Engineer: The target is YwnA, a putative HTH-type transcriptional regulator from Bacillus subtilis: MINSRLAVAIHILSLISMDEKTSSEIIADSVNTNPVVVRRMISLLKKADILTSRAGVPGASLKKDPADISLLEVYRAVQKQEELFAVHENPNPKCPVGKKIQNALDETFESVQRAMENELASKSLKDVMNHLF

The starting design is a 73-residue minibinder: SAVRERLGITEDIQDDIIDVYLNFDFKNGSVDDLYAAAAAATGFSVADAREAVEDQFKDKDGTFDYEKARRRQ

The two are predicted to dock like this:
């Protein structure tokens, strides 16, 4: 599920925002998942410059204020693929109907993708955290 | 790990297995269903997928406890 990575990542960021010393084991217990999953999400969030850490110092911290962390950048950091929808690999390219269907589906799915991304961009980690407390 | 080297498990394969785990219906599924899902996602045999899943998600004691994973869900 596309939302599973995003949901876990937001949960991680919320816990770290509340206590930067929160361990991956504590986070995994709170999320109800394996610490391996948590560590992978943290690694991706570090690569995206959403989280930062120091060599030899355990833990991670937010690189910027929760209000400045958009849900879109979190989504892009942890999603394995940038697009939600897969269309069948190119139908027979010599079939006019198949090509038209492919183009119509591509345009439709692109529009849905943009709407989802625009909504995520309009929301911040702080917005989600305000619903928690 | 020795399992990852023997099976040729790349980072992409590890990510595929993470997605299988995150999307798995622990409420209604069995451990064999989890291994089958991992096999389908990786192209491994069920036996190799079992080894890959167990190696990736094992606890500190070196074992994978499916019932513990199911109860967490």
């Amino acid at each position: 599920m596309i939302n599973s990575r995003l949901a876990v990542a937001i949960h991680i960021l919320s816990l770290i925002s509340m206590d930067e010393k929160t361990s991956s084991e504590i986070i995994a217990d709170s999320v109800n998942t394996n610490p391996v999953v948590v560590r992978r999400m943290i690694s991706l969030l570090k690569k995206a410059d959403i989280l930062t850490s120091r060599a030899g110092v355990p833990g991670a911290s937010l690189k910027k204020d929760p209000a400045d962390i958009s849900l879109l950048e979190v989504y892009r950091a942890v999603q394995k693929q940038e697009e939600l929808f897969a269309v069948h690999e190119n139908p027979n390219p010599k079939c006019p109907v198949g090509k038209k269907i492919q183009n119509a589906l591509d345009e439709t799915f692109e529009s849905v993708q943009r709407a989802m991304e625009n909504e995520l961009a309009s929301k911040s980690l702080k917005d989600v955290m305000n619903h928690l407390f | 790990s020795a399992v990852r080297e023997r099976l040729g498990i790349t980072e992409d394969i590890q990510d595929d297995i993470i997605d299988v785990y995150l999307n798995f219906d622990f409420k209604n599924g069995s451990v064999d269903d989890l291994y089958a899902a991992a096999a389908a996602a990786t192209g491994f045999s069920v036996a190799d997928a079992r080894e890959a899943v167990e190696d990736q998600f094992k606890d500190k004691d070196g074992t994978f406890d499916y019932e513990k994973a199911r109860r967490r869900q």

How does it sit?

Analyst: All structures and binding outcomes here are computed, and none is measured. Binder helix 2 supplies most of the interface. Its Asp15 forms salt bridges with target Arg5 and Arg40, Asp19 with target Arg5, and Asp16 with target Lys80. Its Ile18 and Leu22 rest against target Val37, and Tyr21 against target Asn34. Binder Phe57, in helix 4, covers target Asn34 and Val36, while Arg72, in helix 5, reaches target Asp29, Asn32 and Thr33.

Engineer: Each step builds on the best design so far and is compared with it. What does p.Arg4Ala/p.Glu67Asp/p.Arg72Gln do?

Analyst: It comes out behind in the prediction. Gln72 keeps a backbone hydrogen bond to target Asn32 but loses arginine's links to target Asp29 and Thr33. The other positions make no lasting target contact, though their share of the loss cannot be separated.

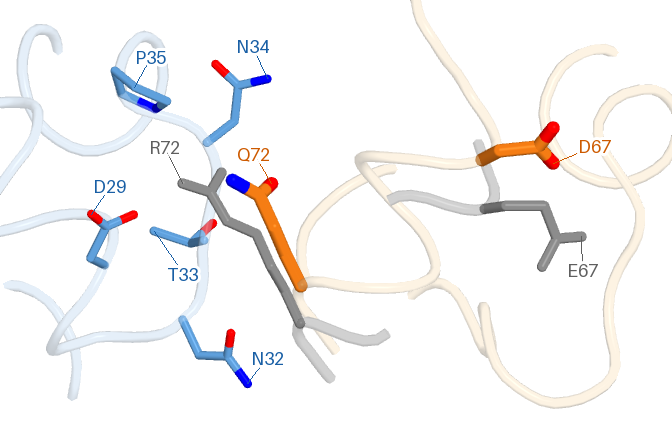
p.Arg72Gln and p.Glu67Asp, with old side chains gray, new ones orange, and target residues including Asp29, Asn32 and Thr33 blue. In every panel, a dashed line is a polar contact in that particular model; only those that persist from model to model count as bonds in the text.

Engineer: And p.Arg72Thr alone?

Analyst: Predicted affinity decreases. Threonine still touches target Asn32, but is probably too short to replace arginine's hydrogen bonding there, and it has no charge to pair with target Asp29.

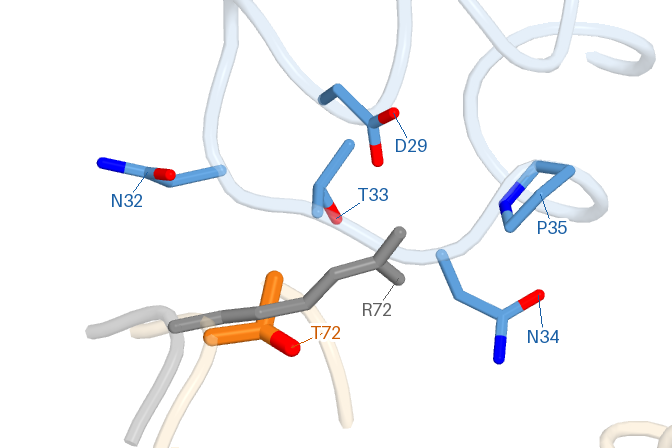
p.Arg72Thr beside target Asp29, Asn32 and Thr33.

Engineer: What about p.Asp16Tyr/p.Ile18Asp/p.Tyr21Asn/p.Asn23Ile, in helix 2?

Analyst: It is far inferior by the score, and the binder cannot be placed reliably. The old residues engaged target Lys80, Val37, Arg40, Asn34, Met1 and Ser4. Removing a salt bridge while putting charge into a hydrophobic contact could explain it.

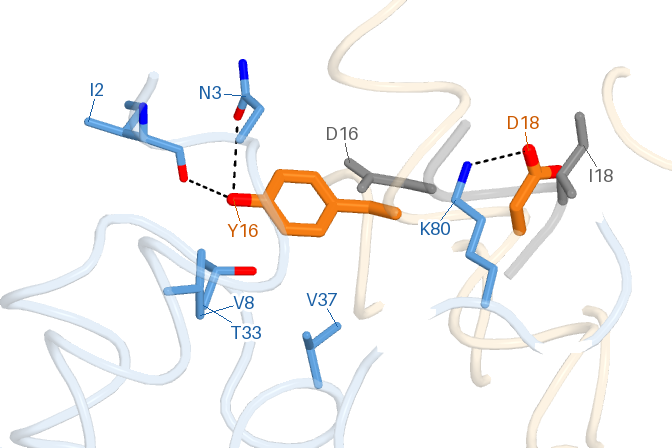
p.Asp16Tyr and p.Ile18Asp, with the old binder laid onto the new pose, near target Val8, Val37 and Lys80.

Engineer: How does p.Gln56Leu fare?

Analyst: It comes out slightly ahead in the prediction and is kept. In helix 4, glutamine only grazed target Val36, whereas leucine settles against it. A nonpolar side chain is plausibly a better neighbor for valine.

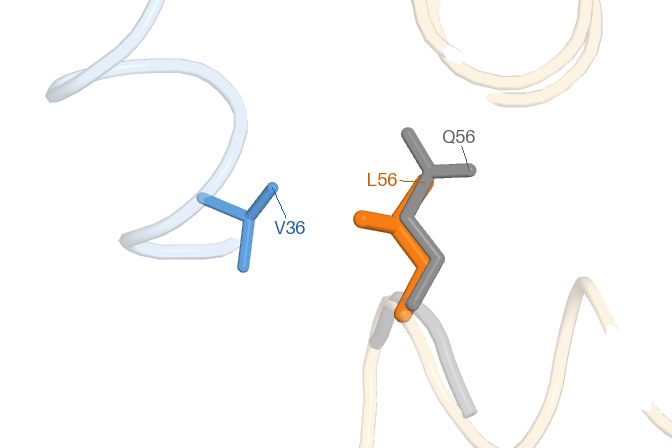
p.Gln56Leu beside target Val36.

Engineer: Next is p.Glu11Asp/p.Gln14Leu/p.Ser45Ala/p.Arg72Gln.

Analyst: Predicted affinity increases slightly, and all four carry forward. In helix 2, Asp11 lies against target Arg40, which glutamate only brushed, and Leu14 begins to approach it. Loop position 45 stays off the interface. Gln72 gives up target Asp29 and Thr33, and binder Leu56 eases away from target Val36. The fit around target Arg40 may offset those losses.

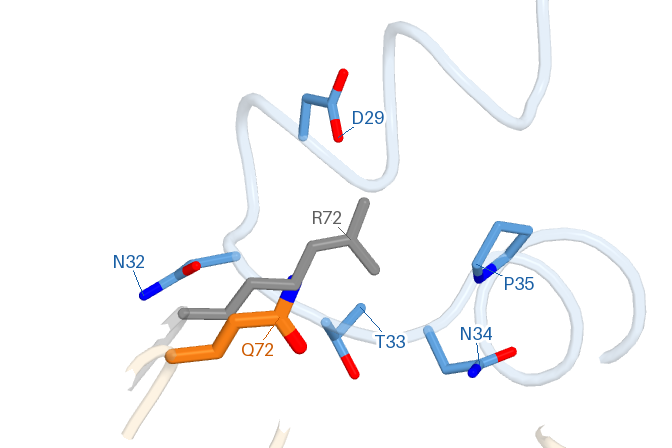
p.Arg72Gln near target Asp29, Asn32 and Thr33.

Engineer: What follows from p.Ile13Asp/p.Val53Ile/p.Lys60Glu/p.Tyr66Phe?

Analyst: The prediction is about level, so they are not adopted. None of these positions steadily touches the target before or after, although binder Asp11 loses its packing against target Arg40.

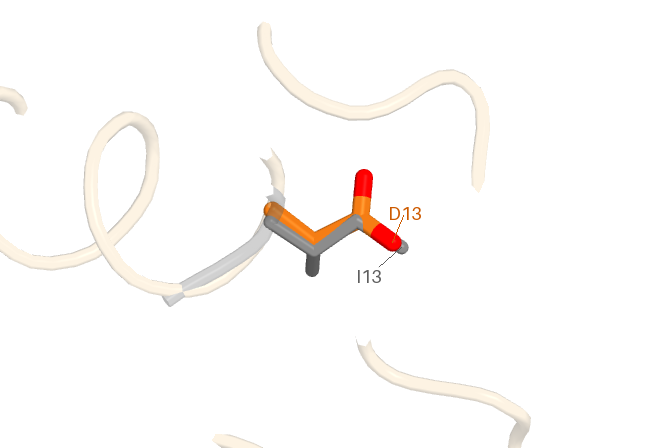
p.Ile13Asp, with no target residue near enough to draw.

Engineer: And p.Asp11Glu/p.Ile13Val/p.Leu14Gln/p.Gln72Arg?

Analyst: This step is expected to hurt. Glu11 gains a salt bridge to target Arg40, and Arg72 recovers one to target Asp29, while position 13 stays out of contact. However, Gln14 withdraws from target Arg40, and binder Asp15 loses a backbone hydrogen bond to target Arg5. Added salt bridges do not guarantee a better prediction.

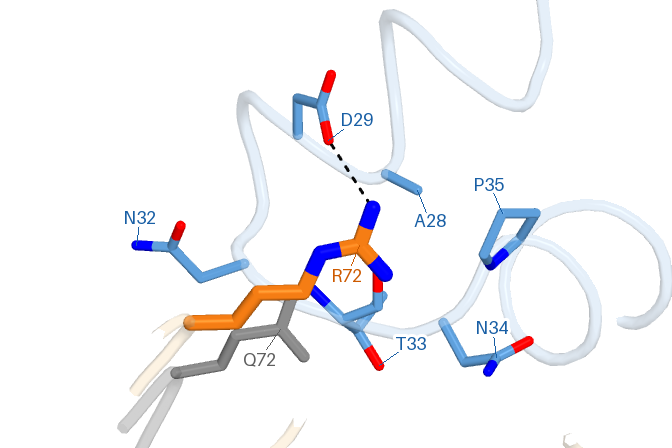
p.Gln72Arg with target Asp29, Asn32 and Thr33.

Engineer: What does p.Asp12Trp/p.Asp19Tyr/p.Gln72Thr/p.Gln73Ser give?

Analyst: Predicted affinity decreases sharply, with no trustworthy placement. Asp12 had a backbone hydrogen bond to target Lys80, Asp19 paired with target Arg5, and the glutamines lay by target Asn32. Bulky aromatics may suit that basic surface poorly compared with small acids, but the binder's tail changes too.

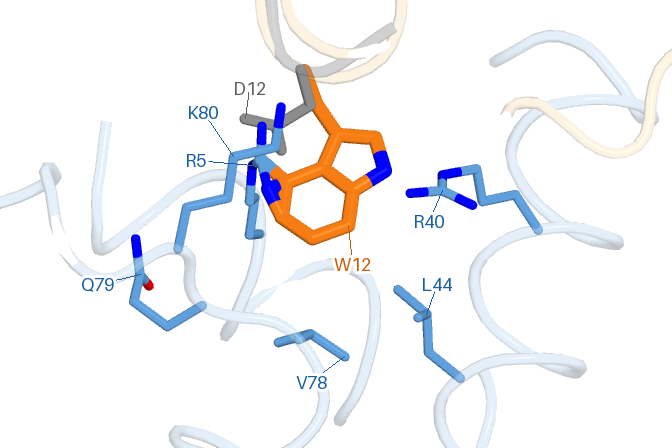
p.Asp12Trp, with the old binder overlaid on the new pose, near target Arg5, Arg40 and Lys80.

Engineer: How about p.Phe44His?

Analyst: It is inferior by the score. Neither residue at this loop position has a stable target contact, so the interface does not explain it. Phenylalanine might support the binder's own fold better than the more polar histidine.

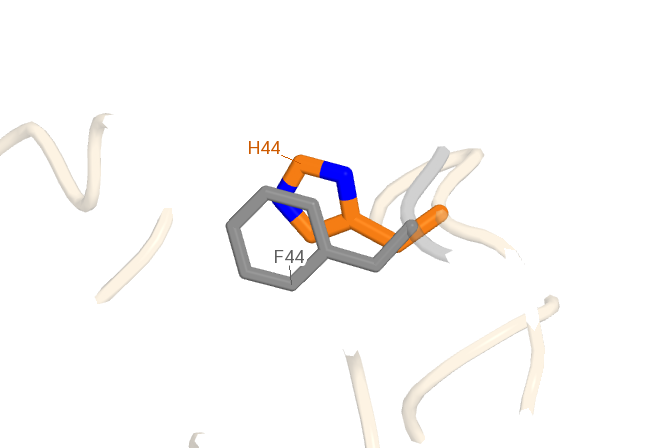
p.Phe44His, with no target residue within drawing range.

Engineer: And p.Phe26Tyr/p.Ser30Thr/p.Leu56Met/p.Tyr66Phe?

Analyst: Predicted affinity is essentially unchanged, and they are set aside. Met56 skims target Asn34 and Val36 just as leucine did, and the others remain off the interface. Target Val37 trades its contact with binder Ile18 for one with binder Tyr21.

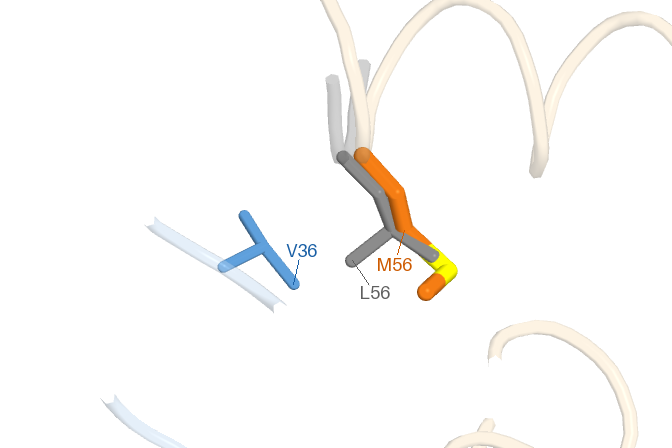
p.Leu56Met next to target Val36.

Engineer: What happens with p.Glu5Arg/p.Leu34Phe/p.Lys60Glu?

Analyst: It comes out far ahead in the prediction and becomes the best design so far. These positions, in helix 1, helix 3 and a loop, have no persistent target contact before or after. Elsewhere, binder Leu14 now presses on target Arg40, Asp19 hydrogen-bonds to target Asn3, and Tyr21 meets target Val37. Altered packing or charge within the binder may position helix 2 better, but no single substitution can take the credit.

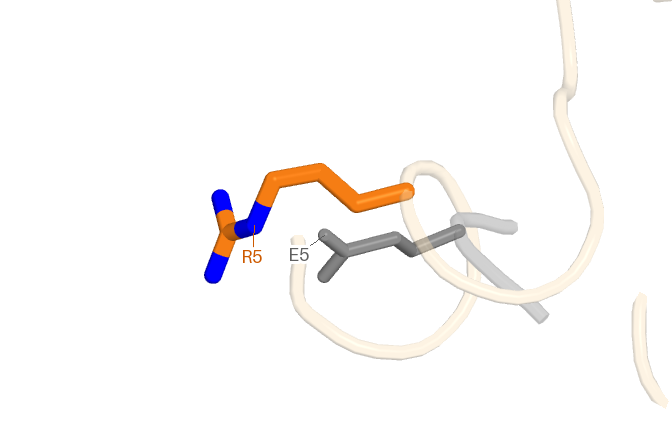
The binder's p.Glu5Arg, with no target residue close enough to show.

Engineer: What about p.Asp11Trp/p.Leu56Trp/p.Phe57Thr/p.Gln72Ser?

Analyst: That is expected to hurt greatly, and the pose becomes uncertain. It removes the acid paired with target Arg40, the ring over target Asn34 and Val36, and the amide bonded to target Asn32. Tryptophan at 56 might also crowd the rim, where leucine only lightly touched the target.

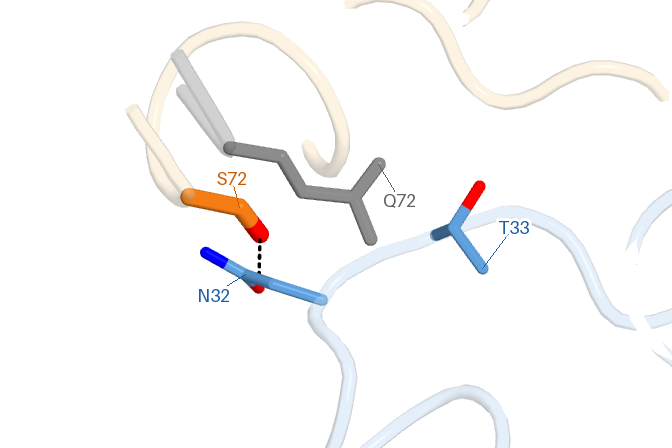
p.Gln72Ser beside target Asn32 and Thr33.

Engineer: And p.Asn23Asp/p.Ala52Val/p.Gln72Arg?

Analyst: It falls slightly behind in the prediction. Position 23 leaves target Met1 and only grazes target Asn3, position 52 stays out of contact, and Arg72 holds target Asn32 and Thr33 much as glutamine did. Binder Asp11 also loses its salt bridge to target Arg40, though the cause of the small drop is unclear.

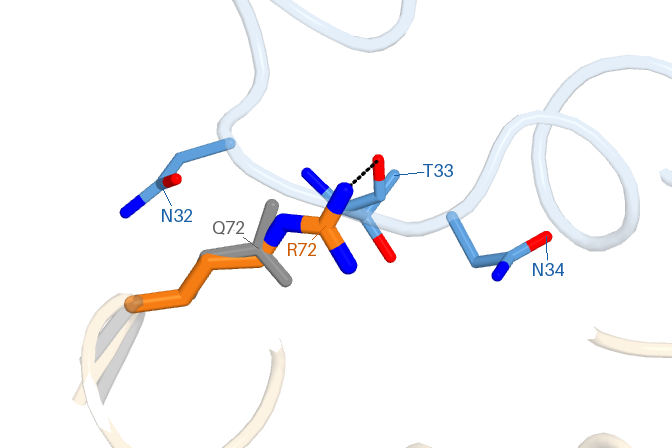
p.Gln72Arg near target Asn32, Thr33 and Asn34.

Engineer: How does p.Asp19Trp/p.Tyr21Thr/p.Leu56Ile do?

Analyst: By the score it is far inferior. Trp19 lies across target Asn3, Ser4 and Arg5, without aspartate's hydrogen bond or salt bridge. Thr21 retains target Val37 but loses target Asn34, and Ile56 remains marginal. Binder Asp11 also lets go of target Arg40. The added bulk apparently cannot make up for the lost charge pairing and aromatic contact.

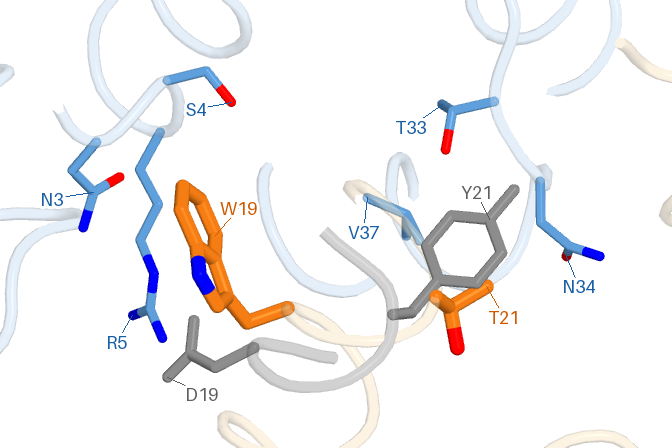
p.Asp19Trp and p.Tyr21Thr with target Asn3, Arg5, Asn34 and Val37.

Engineer: And p.Asp12Trp/p.Asp19Trp/p.Tyr21Thr/p.Phe57Gln?

Analyst: It comes out far behind in the prediction, leaving no dependable pose to inspect. The acids that faced target Lys80 and Arg5 disappear along with the rings around target Asn34, which probably undermines the polar and nonpolar parts of the interface together.

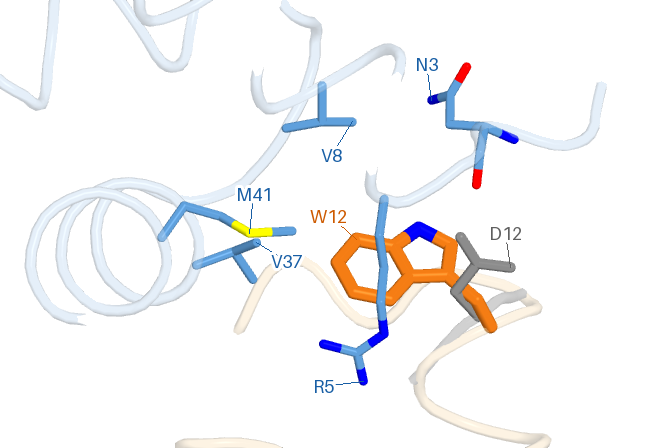
p.Asp12Trp, with the old binder superimposed on the new pose, near target Arg5, Val37 and Met41.

Engineer: What does p.Gln72Arg do by itself?

Analyst: The prediction is roughly a tie, so Gln72 stays. Arginine exchanges a hydrogen bond to target Asn32 for one to the backbone of target Thr33, and here forms no salt bridge with target Asp29. Either long polar side chain seems to serve.

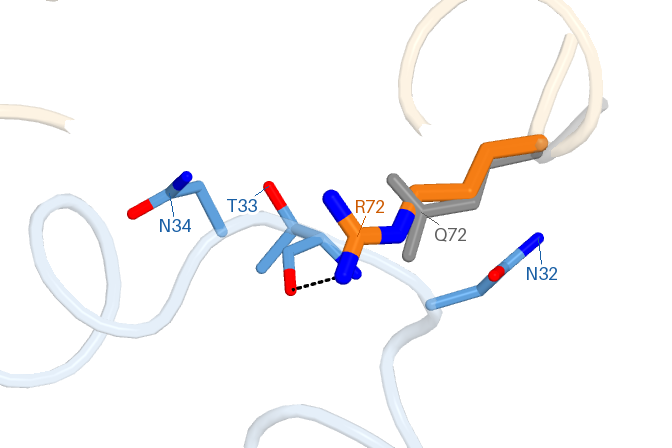
p.Gln72Arg alongside target Asn32, Thr33 and Asn34.

Engineer: And p.Leu14Glu?

Analyst: Predicted affinity decreases steeply. Leucine lay against target Arg40, but glutamate finds no steady partner despite its complementary charge. Binder Asp11 loses that arginine too, and Asp15 loses its backbone hydrogen bond to target Arg5. Arginine has a hydrocarbon stem that leucine can cover, while another acid may be repelled by the binder's nearby aspartates.

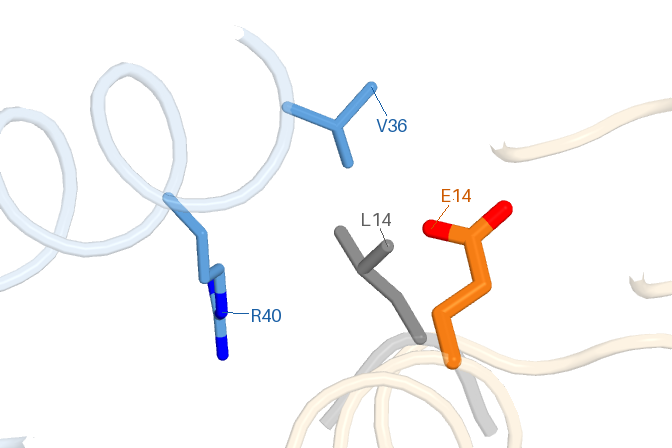
p.Leu14Glu near target Val36 and Arg40.

Engineer: What about p.Asn23Asp/p.Leu56Ile/p.Gln72Arg?

Analyst: It is about even by the score and is not kept. Asp23 loses target Met1, Ile56 closes on target Val36, and Arg72 stays on target Asn32 and Thr33. Binder Asp11 switches its salt bridge from target Arg40 to Lys47, while binder Leu14 and Ile18 lose some packing. The gains and losses may cancel.

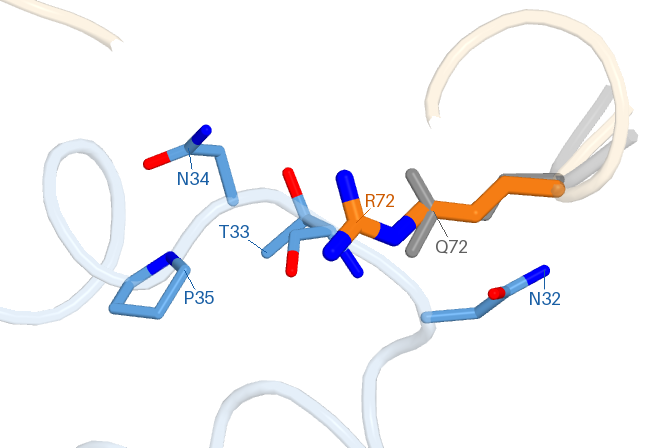
p.Gln72Arg with target Asn32, Thr33, Asn34 and Pro35.

Engineer: And p.Asp15Gln/p.Ile18Pro/p.Phe57Asn?

Analyst: The step is expected to hurt severely, and no credible pose emerges. Asp15 bridged target Arg5 and Arg40, Ile18 sat on target Val37 and Arg40, and Phe57 covered target Asn34 and Val36. The substitutions remove charge and hydrophobic surface, and proline probably distorts helix 2.

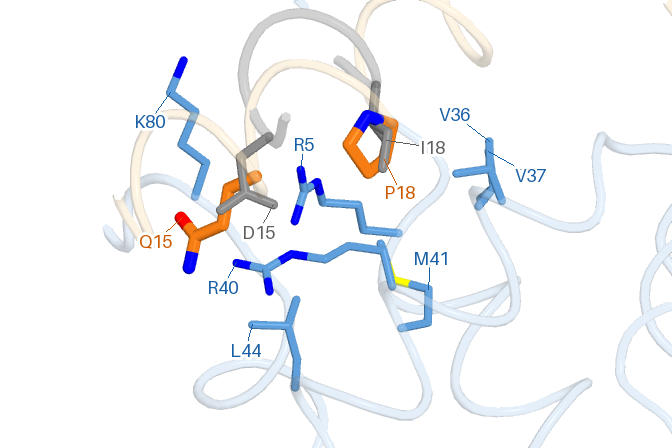
p.Asp15Gln and p.Ile18Pro near target Arg5, Val37, Arg40 and Lys80.

Engineer: Which design is best overall?

Analyst: The one carrying p.Glu5Arg/p.Glu11Asp/p.Gln14Leu/p.Leu34Phe/p.Ser45Ala/p.Gln56Leu/p.Lys60Glu/p.Arg72Gln. It is far ahead of the start in the prediction, with a confidently modelled interface. Its sequence is: SAVRRRLGITDDILDDIIDVYLNFDFKNGSVDDFYAAAAAATGFAVADAREAVEDLFKDEDGTFDYEKARRQQ

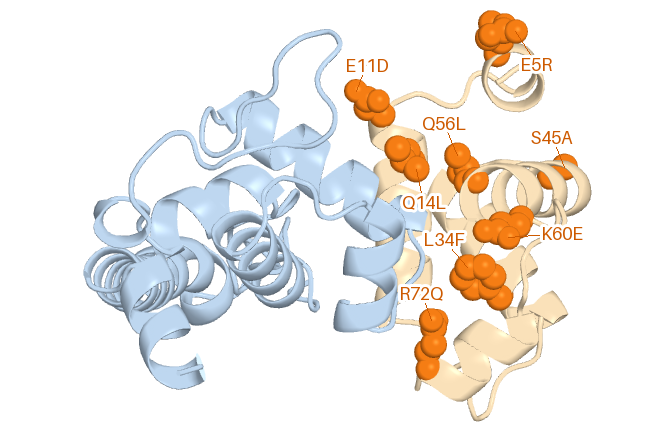
The whole final complex, with the target pale blue, the binder pale orange, and side chains that differ from the start as orange spheres.

Engineer: So what does this target want from a binder?

Analyst: The predictions favor a helix that combines small acids with hydrophobic side chains. Binder Asp11, Asp15, Asp16 and Asp19 pair with the basic surface formed by target Arg40, Arg5 and Lys80, and binder Asp12 adds a backbone hydrogen bond. Beside them, binder Leu14, Ile18 and Leu22 cover target Arg40 and Val37. Aromatic rings at binder 21 and 57 meet target Asn34 and the neighboring valines, binder Asn23 touches target Met1, and glutamine or arginine at binder 72 suits target Asn32 and Thr33. Much of this rests on contacts and grouped substitutions, though the preference for leucine over glutamate at 14 is isolated, as is the slight one for leucine over glutamine at 56.

Binder positions outside the interface count too: the predictions favor keeping Phe44 and adding Arg5, Phe34 and Glu60 as a set. They disfavor an acid at 14, threonine at 72, and combinations that replace the interface aspartates with large aromatics, strip the rings from 21 and 57, or put proline into helix 2.